# A minibinder on the helices of an LprI-domain protein

The starting design is a 71-residue helical minibinder that lays its second helix across a mostly helical face of its target, a lysozyme inhibitor LprI N-terminal domain-containing protein from Hyphomicrobiales. All structures and outcomes here are computed predictions, with no experimental check.

Target sequence: MKLTLFTLSTIAVLACGDAHAASFDCSKASAPDEFTVCDSRELSQLDVKMATLYETVIKLVGMGVRGDLQDQQRVFLRARSDCGHDRMCIRNLYTARIHALETEVTRISRGGPY

Starting binder: MKEKLKEKFEKFKKYVEEGKGSRLTKDIYLYYFAYMIKKLKIKELKEELLELLDKINASEASKRYARKILA

Co-folded model of the target and the binder:
């Protein structure tokens, strides 16, 4: 029961997983904004929230709205790249993006259990 | 840093001037430029952004944010 006990994966998974990446692999981060997100617990948590909302919403909308949301996501990522190492610049973009996505969720669930 | 922001802002103004761009793209970049112009204290861009708000097709929320942070 030799090698499997020391697969080492448990230690590496904890170090790489939740602390560093929500929507992208932080071990592959290569741009200033990506390092900044990965280095911040707050920004990493906002990134997870934003990515989860985005992936959920695009599954619930029609092709036209889905295309719009995909375009908006590309623009968001470009603006985040333009923030560079500035944590507050990035935080402001995540906050605005999350609010926009939450508005879409509310619109979709209008007849729901609100 | 200031020089690069000015270059990006000129491109953004041209994008707004085209009139056909995505409203949400304009919203995202309003948040970005308002914050960066305030942070870097670039008086000329502050005045230019405030003037741009009168003609940009963006959400009232993003315009209100820009006016508030630049005040």
């Amino acid at each position: 029961m030799k090698l499997t006990l020391f697969t080492l994966s448990t230690i590496a998974v904890l170090a790489c997983g939740d602390a560093h990446a929500a929507s992208f692999d932080c071990s592959k981060a290569s741009a200033p904004d990506e390092f900044t997100v990965c280095d911040s617990r707050e920004l990493s948590q906002l990134d997870v929230k934003m990515a989860t909302l985005y992936e959920t919403v695009i599954k619930l909308v029609g092709m036209g709205v889905r295309g719009d949301l995909q375009d908006q996501q590309r623009v968001f990522l470009r603006a985040r790249s333009d923030c560079g190492h500035d944590r507050m610049c990035i935080r402001n973009l995540y906050t605005a993006r999350i609010h926009a996505l939450e508005t879409e969720v509310t619109r979709i669930s209008r007849g729901g259990p609100y | 840093m200031k020089e690069k922001l000015k270059e990006k802002f000129e491109k953004f103004k041209k994008y707004v001037e085209e009139g056909k761009g995505s409203r949400l793209t304009k919203d995202i970049y309003l948040y970005y430029f308002a914050y960066m112009i305030k942070k870097l204290k670039i008086k000329e861009l502050k005045e230019e952004l405030l003037e741009l708000l009168d003609k940009i097709n963006a959400s009232e929320a993003s315009k209100r944010y820009a006016r508030k942070i630049l005040a």

At one end of helix 2, the binder's Leu24, Thr25, Ile28 and Tyr29 cover the target's Gln72, Val75, Phe76 and Ala79. Further along, its Tyr31 meets the target's Ala96, while Tyr32, Tyr35 and Met36 gather around the target's Cys89. The binder's Lys8 and Lys39 form salt bridges with the target's Asp82 and Asp86, respectively. Each candidate is compared with its parent, the best design up to that point.

## Helix 2 and its supporting contacts

Is Ile28Ala predicted to make the binder less sticky toward the target? Yes, less sticky, so Ile28 stays. This helix 2 side chain rests on the target's Val75 and Phe76, and with alanine no reliable bound arrangement emerges. A lone methyl group probably cannot reach that hydrophobic patch.

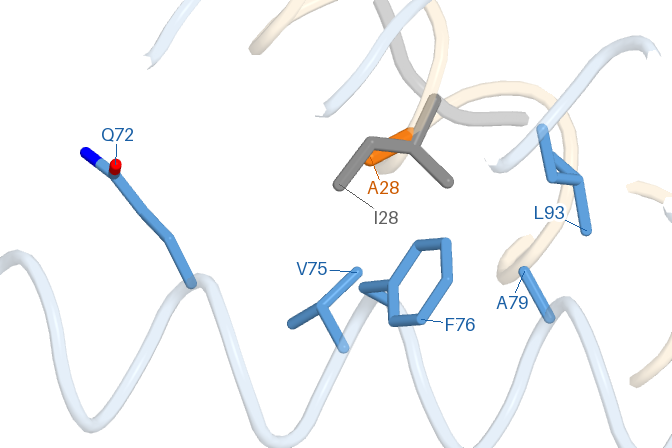
Ile28Ala near the target's Val75 and Phe76, with the old side chain in gray, the new one in orange and target residues in blue. Each close-up shows one of several predicted models, with close polar atoms joined by dashes; some don't hold up in repeat predictions, and the text doesn't count them.

Would Tyr65Phe bind better or worse than the parent? Better, by prediction, and it becomes the parent. Tyr65, on helix 4, hydrogen-bonds to the target's Asn92, whereas phenylalanine simply lies against it. Burying a hydroxyl costs its interactions with water, and this bond may not repay that cost.

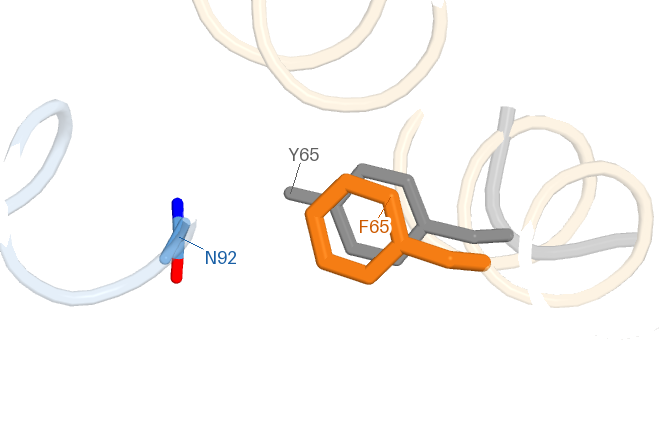
Tyr65Phe beside the target's Asn92.

Is Tyr32Phe beneficial, detrimental or neutral? It is predicted to be beneficial and is carried forward. Both rings sit on the target's Asp82, Cys83 and Cys89, so the partners do not change. The tyrosine makes no hydrogen bond to the target, and a purely nonpolar ring plausibly suits the two cysteines better.

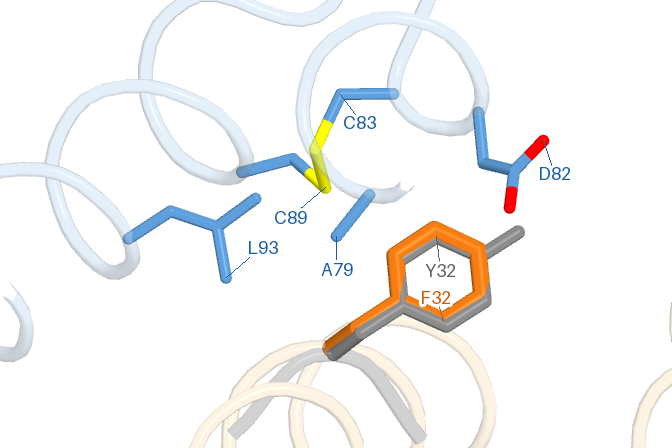
Tyr32Phe among the target's Asp82, Cys83 and Cys89.

Does Tyr29Phe/Phe32His leave the binder less sticky? Yes, far less in the model, and the parent stands. The binder's Tyr29 covers the target's Val75 and Ala79 and hydrogen-bonds to Asp82 and the Ala79 backbone. Phenylalanine cannot make those bonds, while histidine brings polarity to the cysteine patch. The candidate finds no convincing placement, and either mutation could be responsible.

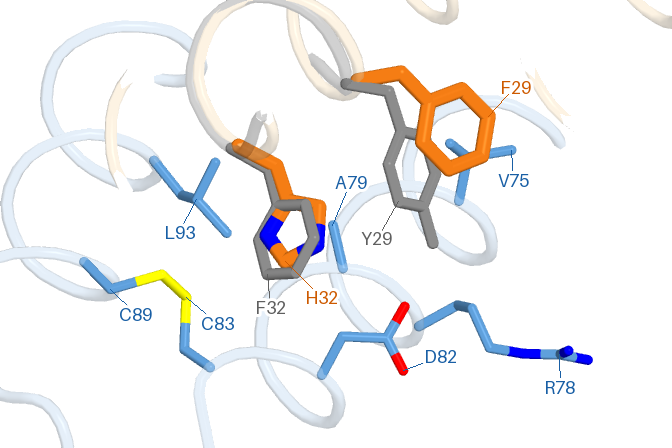
Tyr29Phe/Phe32His overlaid on the parent's pose, near the target's Val75, Ala79, Asp82 and Cys89.

How would Met36Lys bind compared with the parent? The prediction is worse, so Met36 remains. Lysine preserves this helix 2 position's contact with the target's Cys89 and even adds a salt bridge to Asp86. The binder's Lys39 already pairs with that aspartate, so a second charge may offer less than methionine's nonpolar cover.

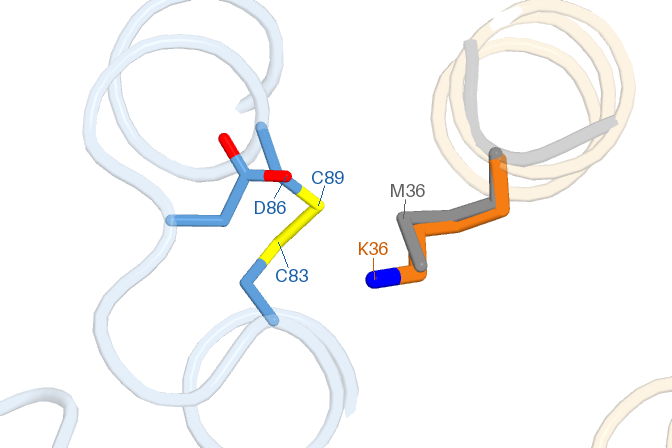
Met36Lys beside the target's Asp86 and Cys89.

Which describes Phe32Tyr/Phe65Ser: beneficial, detrimental or neutral? Strongly detrimental, as modelled, and it is dropped. The parent's rings lie on the target's cysteine patch and Asn92, but the candidate has no dependable docked position. Tyr32 has already docked alongside Phe65 in an earlier parent, which points to the serine for the lost pose. It is probably too small and polar to replace the ring.

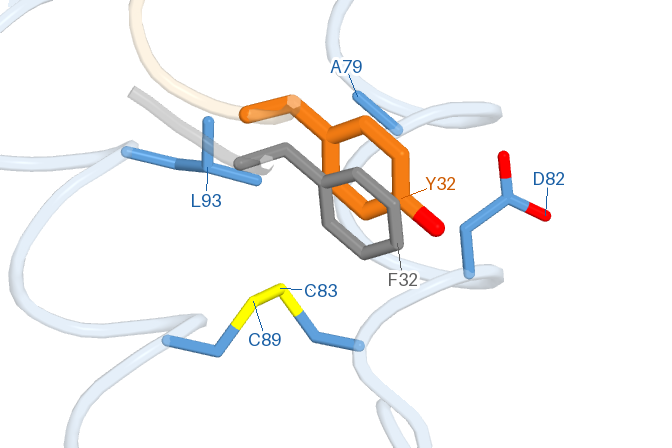
The Phe32Tyr mutation of this pair, near the target's Asp82, Cys83 and Cys89.

With Phe32Gln, does the binder lose stickiness? Yes, the predicted loss is large, and Phe32 is retained. Exchanging the ring over the target's Asp82, Cys83 and Cys89 for a flexible amide leaves the binder's placement unresolved. This spot appears to need a broad hydrophobic face.

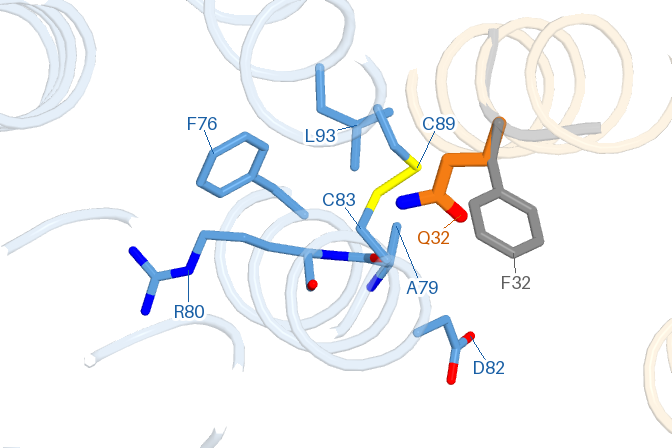
Phe32Gln overlaid on the parent's pose, near the target's Asp82, Cys83 and Cys89.

Should Lys8Arg/Ile28Lys bind better or worse than the parent? Far worse, according to the prediction, and neither mutation is kept. Lys8, on helix 1, pairs with the target's Asp82, while Ile28 in this parent only grazes Phe76, Ala79 and Leu93. No trustworthy complex emerges for the candidate. A charge facing those nonpolar residues seems the likelier problem, since arginine preserves the charge at position 8, but the effects are not separated.

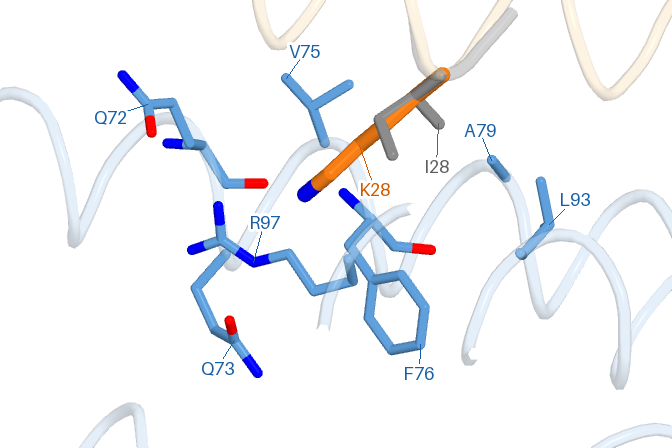
The Ile28Lys mutation of this pair, overlaid on the parent's pose near the target's Phe76, Ala79 and Leu93.

## The target helix from Asn92 to His99

Does Ala61Phe count as beneficial, detrimental or neutral? It is computed to be strongly detrimental, leaving the parent unchanged. Ala61, on helix 4, has no consistent contact with the target, and phenylalanine reaches the target's His99. The added contact does not explain the loss, though the bulky ring may fit poorly among its neighbours.

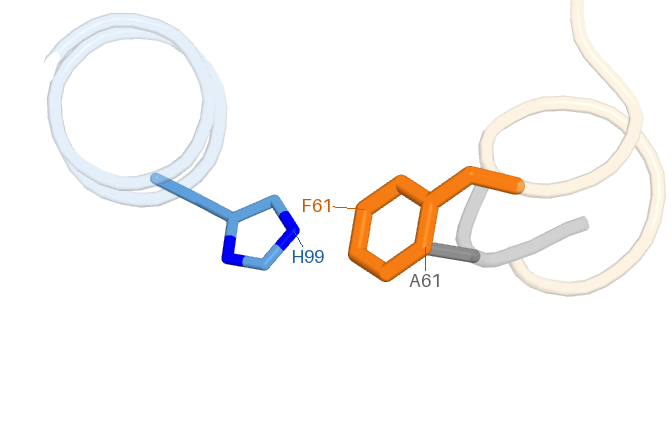
Ala61Phe beside the target's His99.

Is the binder any less sticky with Tyr31His? Yes, it is predicted to be much less sticky, and the candidate is set aside. Histidine still touches the target's Ala96 from helix 2, and the binder's Ser22 gains a hydrogen bond to the target's Gln72. The contacts show no obvious defect, although the smaller ring may leave space unfilled.

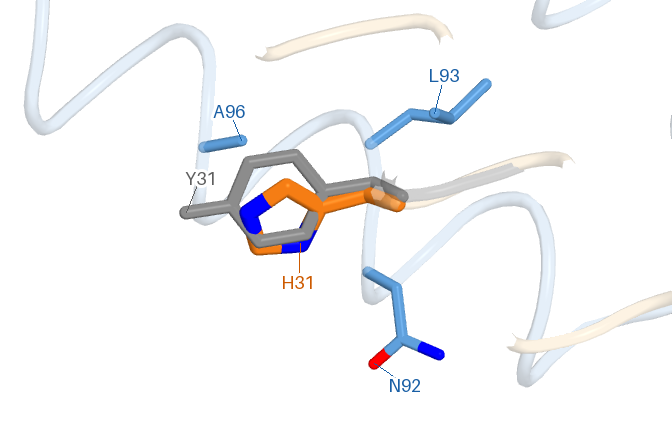
Tyr31His near the target's Asn92, Leu93 and Ala96.

Would Phe65His improve on the parent's binding or fall short? It falls far short in the model, so Phe65 stays. Histidine only brushes the target's Asn92, where phenylalanine makes firm contact, and a new backbone hydrogen bond between the binder's Tyr31 and Asn92 does not compensate. Together with the tyrosine and serine results, this suggests a preference for a large nonpolar ring.

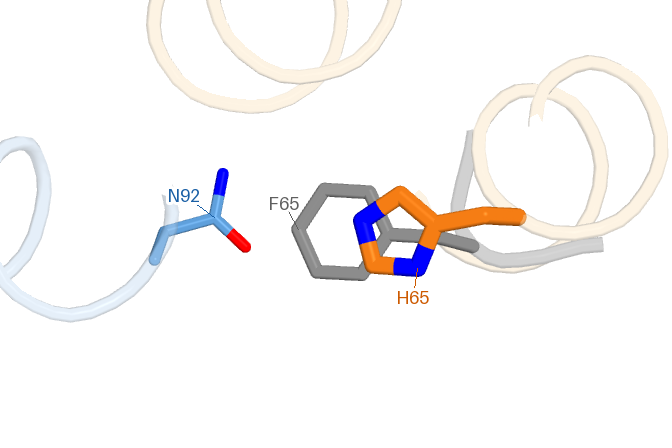
Phe65His beside the target's Asn92.

What about Tyr31His/Ala61Phe together: beneficial, detrimental or neutral? Beneficial in the prediction, and the pair becomes the parent, even though each mutation alone fares far worse. His31 keeps the contact with the target's Ala96, now also lies against Asn92 and hydrogen-bonds to its backbone. Phe61 covers the target's Thr95 as well as His99, and the binder's Leu24 reaches the target's Arg97. Perhaps the smaller ring at 31 makes room for the larger one at 61, letting both settle against the same target helix.

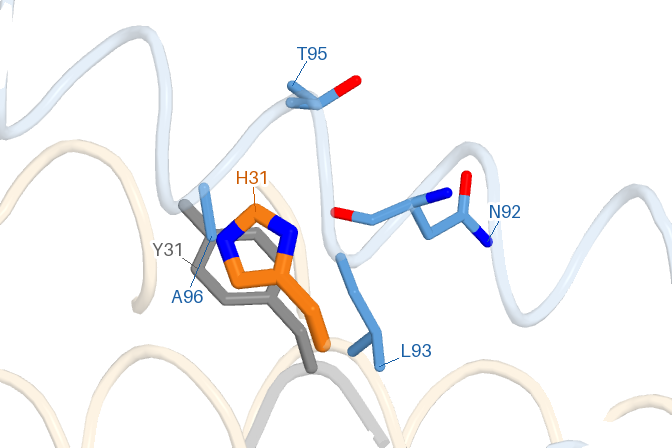
The Tyr31His mutation of this pair, near the target's Asn92, Thr95 and Ala96.

## Around the rim of the interface

Does Lys11Glu reduce the binder's stickiness? Yes, by prediction, and Lys11 is kept. Neither side chain at this helix 1 position touches the target consistently, so direct contacts give no explanation. A negative charge may be unwelcome on a binder that faces the target's Asp82 and Asp86, or it may disturb the binder's own helices.

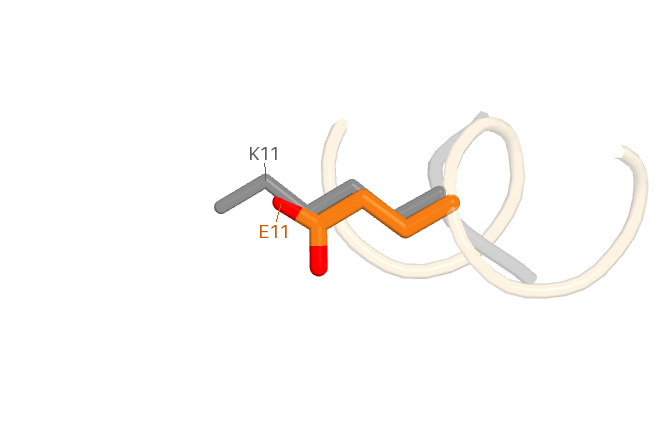
Lys11Glu, with no target residue close enough to be drawn.

Is Phe61Leu expected to bind better or worse than the parent? Far worse, so Phe61 remains. Leucine still reaches the target's His99 but gives up Thr95. The binder's His31 also loses both its packing and its hydrogen bond at Asn92, and Leu24 leaves Arg97, while Lys39 gains packing on Asp86. This supports the idea that His31 depends on the ring at 61 for its position.

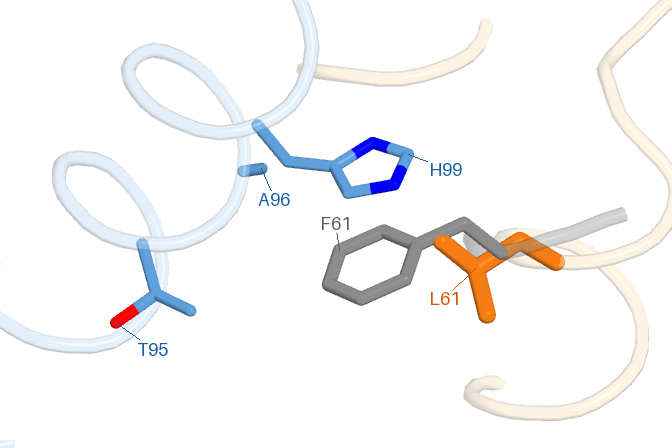
Phe61Leu near the target's Thr95 and His99.

Is the effect of Lys39Met beneficial, detrimental or neutral? The modelled effect is strongly detrimental, and the parent holds. Methionine is similar in length to lysine but uncharged, so the salt bridge from helix 2 to the target's Asp86 disappears with nothing in its place. The binder's His31 also comes away from the target's Asn92, suggesting that the charge pair helps position the whole helix.

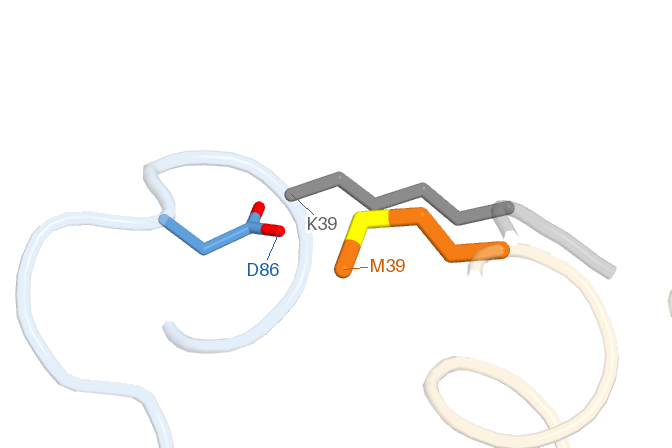
Lys39Met near the target's Asp86.

Does the binder turn less sticky with Lys39Tyr? Yes, the computed drop is large, and Lys39 stays. Tyrosine could in principle donate a hydrogen bond to the target's Asp86, but the candidate has no well-defined bound position. With both uncharged replacements faring badly, the positive charge is probably what matters.

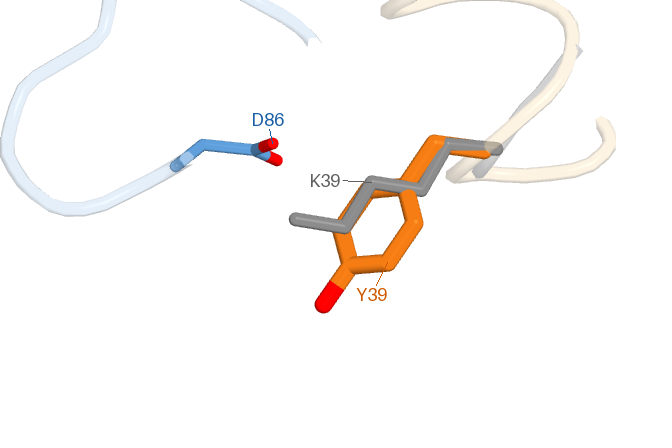
Lys39Tyr overlaid on the parent's pose, near the target's Asp86.

## The Gln72 end and its links across the interface

Would Leu24Lys/Phe61Glu bind better or worse than the parent? Worse, as predicted, and it is not carried forward. Lys24, early in helix 2, keeps the contact with the target's Gln72 and trades Arg97 for a salt bridge to Glu104. Glu61 hydrogen-bonds to the target's His99 in place of the ring's packing on Thr95 and His99. The binder's Lys8 and Ile28 gain packing, but Tyr29 leaves Ala79 and His31 leaves Asn92. The new polar links apparently do not cover these losses, though neither mutation is tested alone.

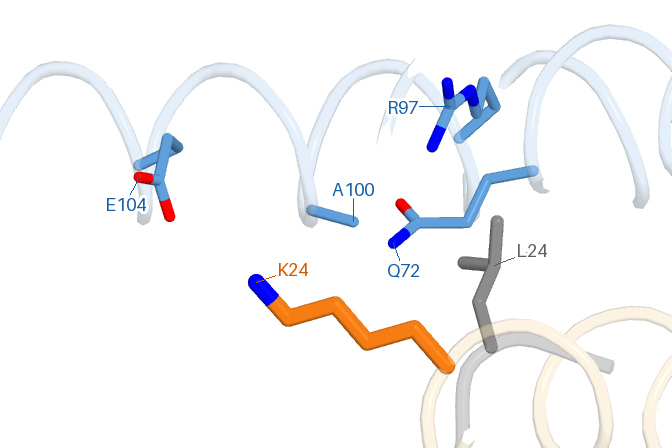
The Leu24Lys mutation of this pair, near the target's Gln72, Arg97 and Glu104.

Should Ser22Tyr/His31Asn be called beneficial, detrimental or neutral? Strongly detrimental in the model, so both are discarded. The binder's loop residue Ser22 only skims the target's Gln72, and tyrosine there rests on Asp68. Asn31 loses histidine's hold on Asn92 and scarcely meets Ala96. Ile28 gains packing, but the binder's Leu24, Met36 and Phe61 lose the target's Arg97, Cys89 and Thr95, respectively. The binder seems to shift, and either mutation could be the cause.

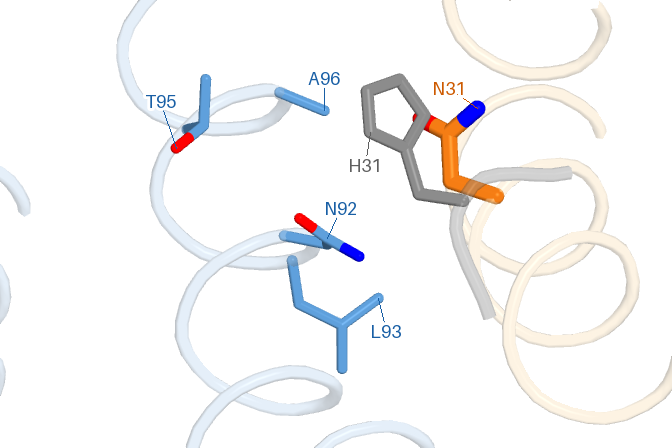
The His31Asn mutation of this pair, near the target's Asn92 and Ala96.

Does Leu24Ala make the binder less sticky? No, it is predicted to be much stickier, and it becomes the parent. Alanine still touches the target's Gln72 but no longer Arg97, and the binder's Tyr29 loses its packing on Ala79. In exchange, the binder's Ser22 hydrogen-bonds to Gln72 and Ile28 settles onto Val75 and Phe76. Leucine's bulk may have been holding this end of helix 2 away from the target.

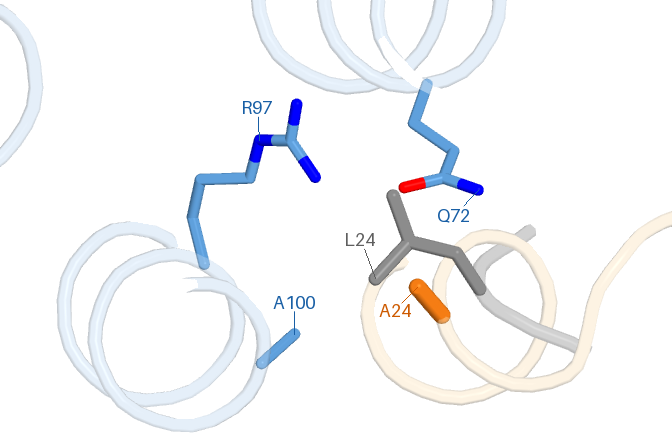
Leu24Ala near the target's Gln72 and Arg97.

## The whole interface

The best design overall carries Leu24Ala/Tyr31His/Tyr32Phe/Ala61Phe/Tyr65Phe. It is predicted to bind far better than the starting design, with a confidently modelled interface.

Final binder: MKEKLKEKFEKFKKYVEEGKGSRATKDIYLHFFAYMIKKLKIKELKEELLELLDKINASEFSKRFARKILA

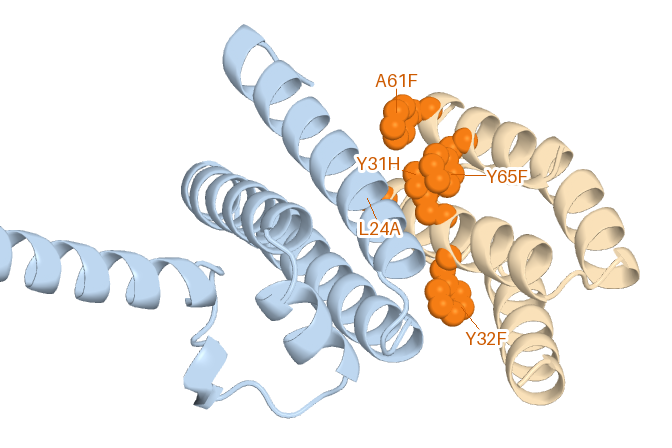
The final complex, with the target in pale blue, the binder in pale orange and the side chains that differ from the start as orange spheres.

The predictions favor a nonpolar centre on the binder: isoleucine at 28 against the target's Val75 and Phe76, phenylalanine at 32 over Cys83 and Cys89, and methionine at 36 beside it. Along the target's Asn92 to His99 stretch, they favor phenylalanine at 65, together with histidine at 31 and phenylalanine at 61, two residues that help only as a pair. Near the target's Gln72, a small side chain at binder position 24 appears to let its neighbours close in.

At the rim, the predictions favor lysine at 39 opposite the target's Asp86, and lysine over glutamate at 11. The binder's Lys8 on Asp82, Thr25 and Tyr29 on Val75, and Tyr35 on Asp86, Met88 and Cys89 also carry the interface, though none is varied alone.

The changes to avoid, on these predictions, are shrinking position 28, putting polar or charged side chains at 32, 36 or 65, removing the charge at 39, and separating His31 from Phe61. An extra hydrogen bond or salt bridge tends not to help when it comes at the expense of close nonpolar packing.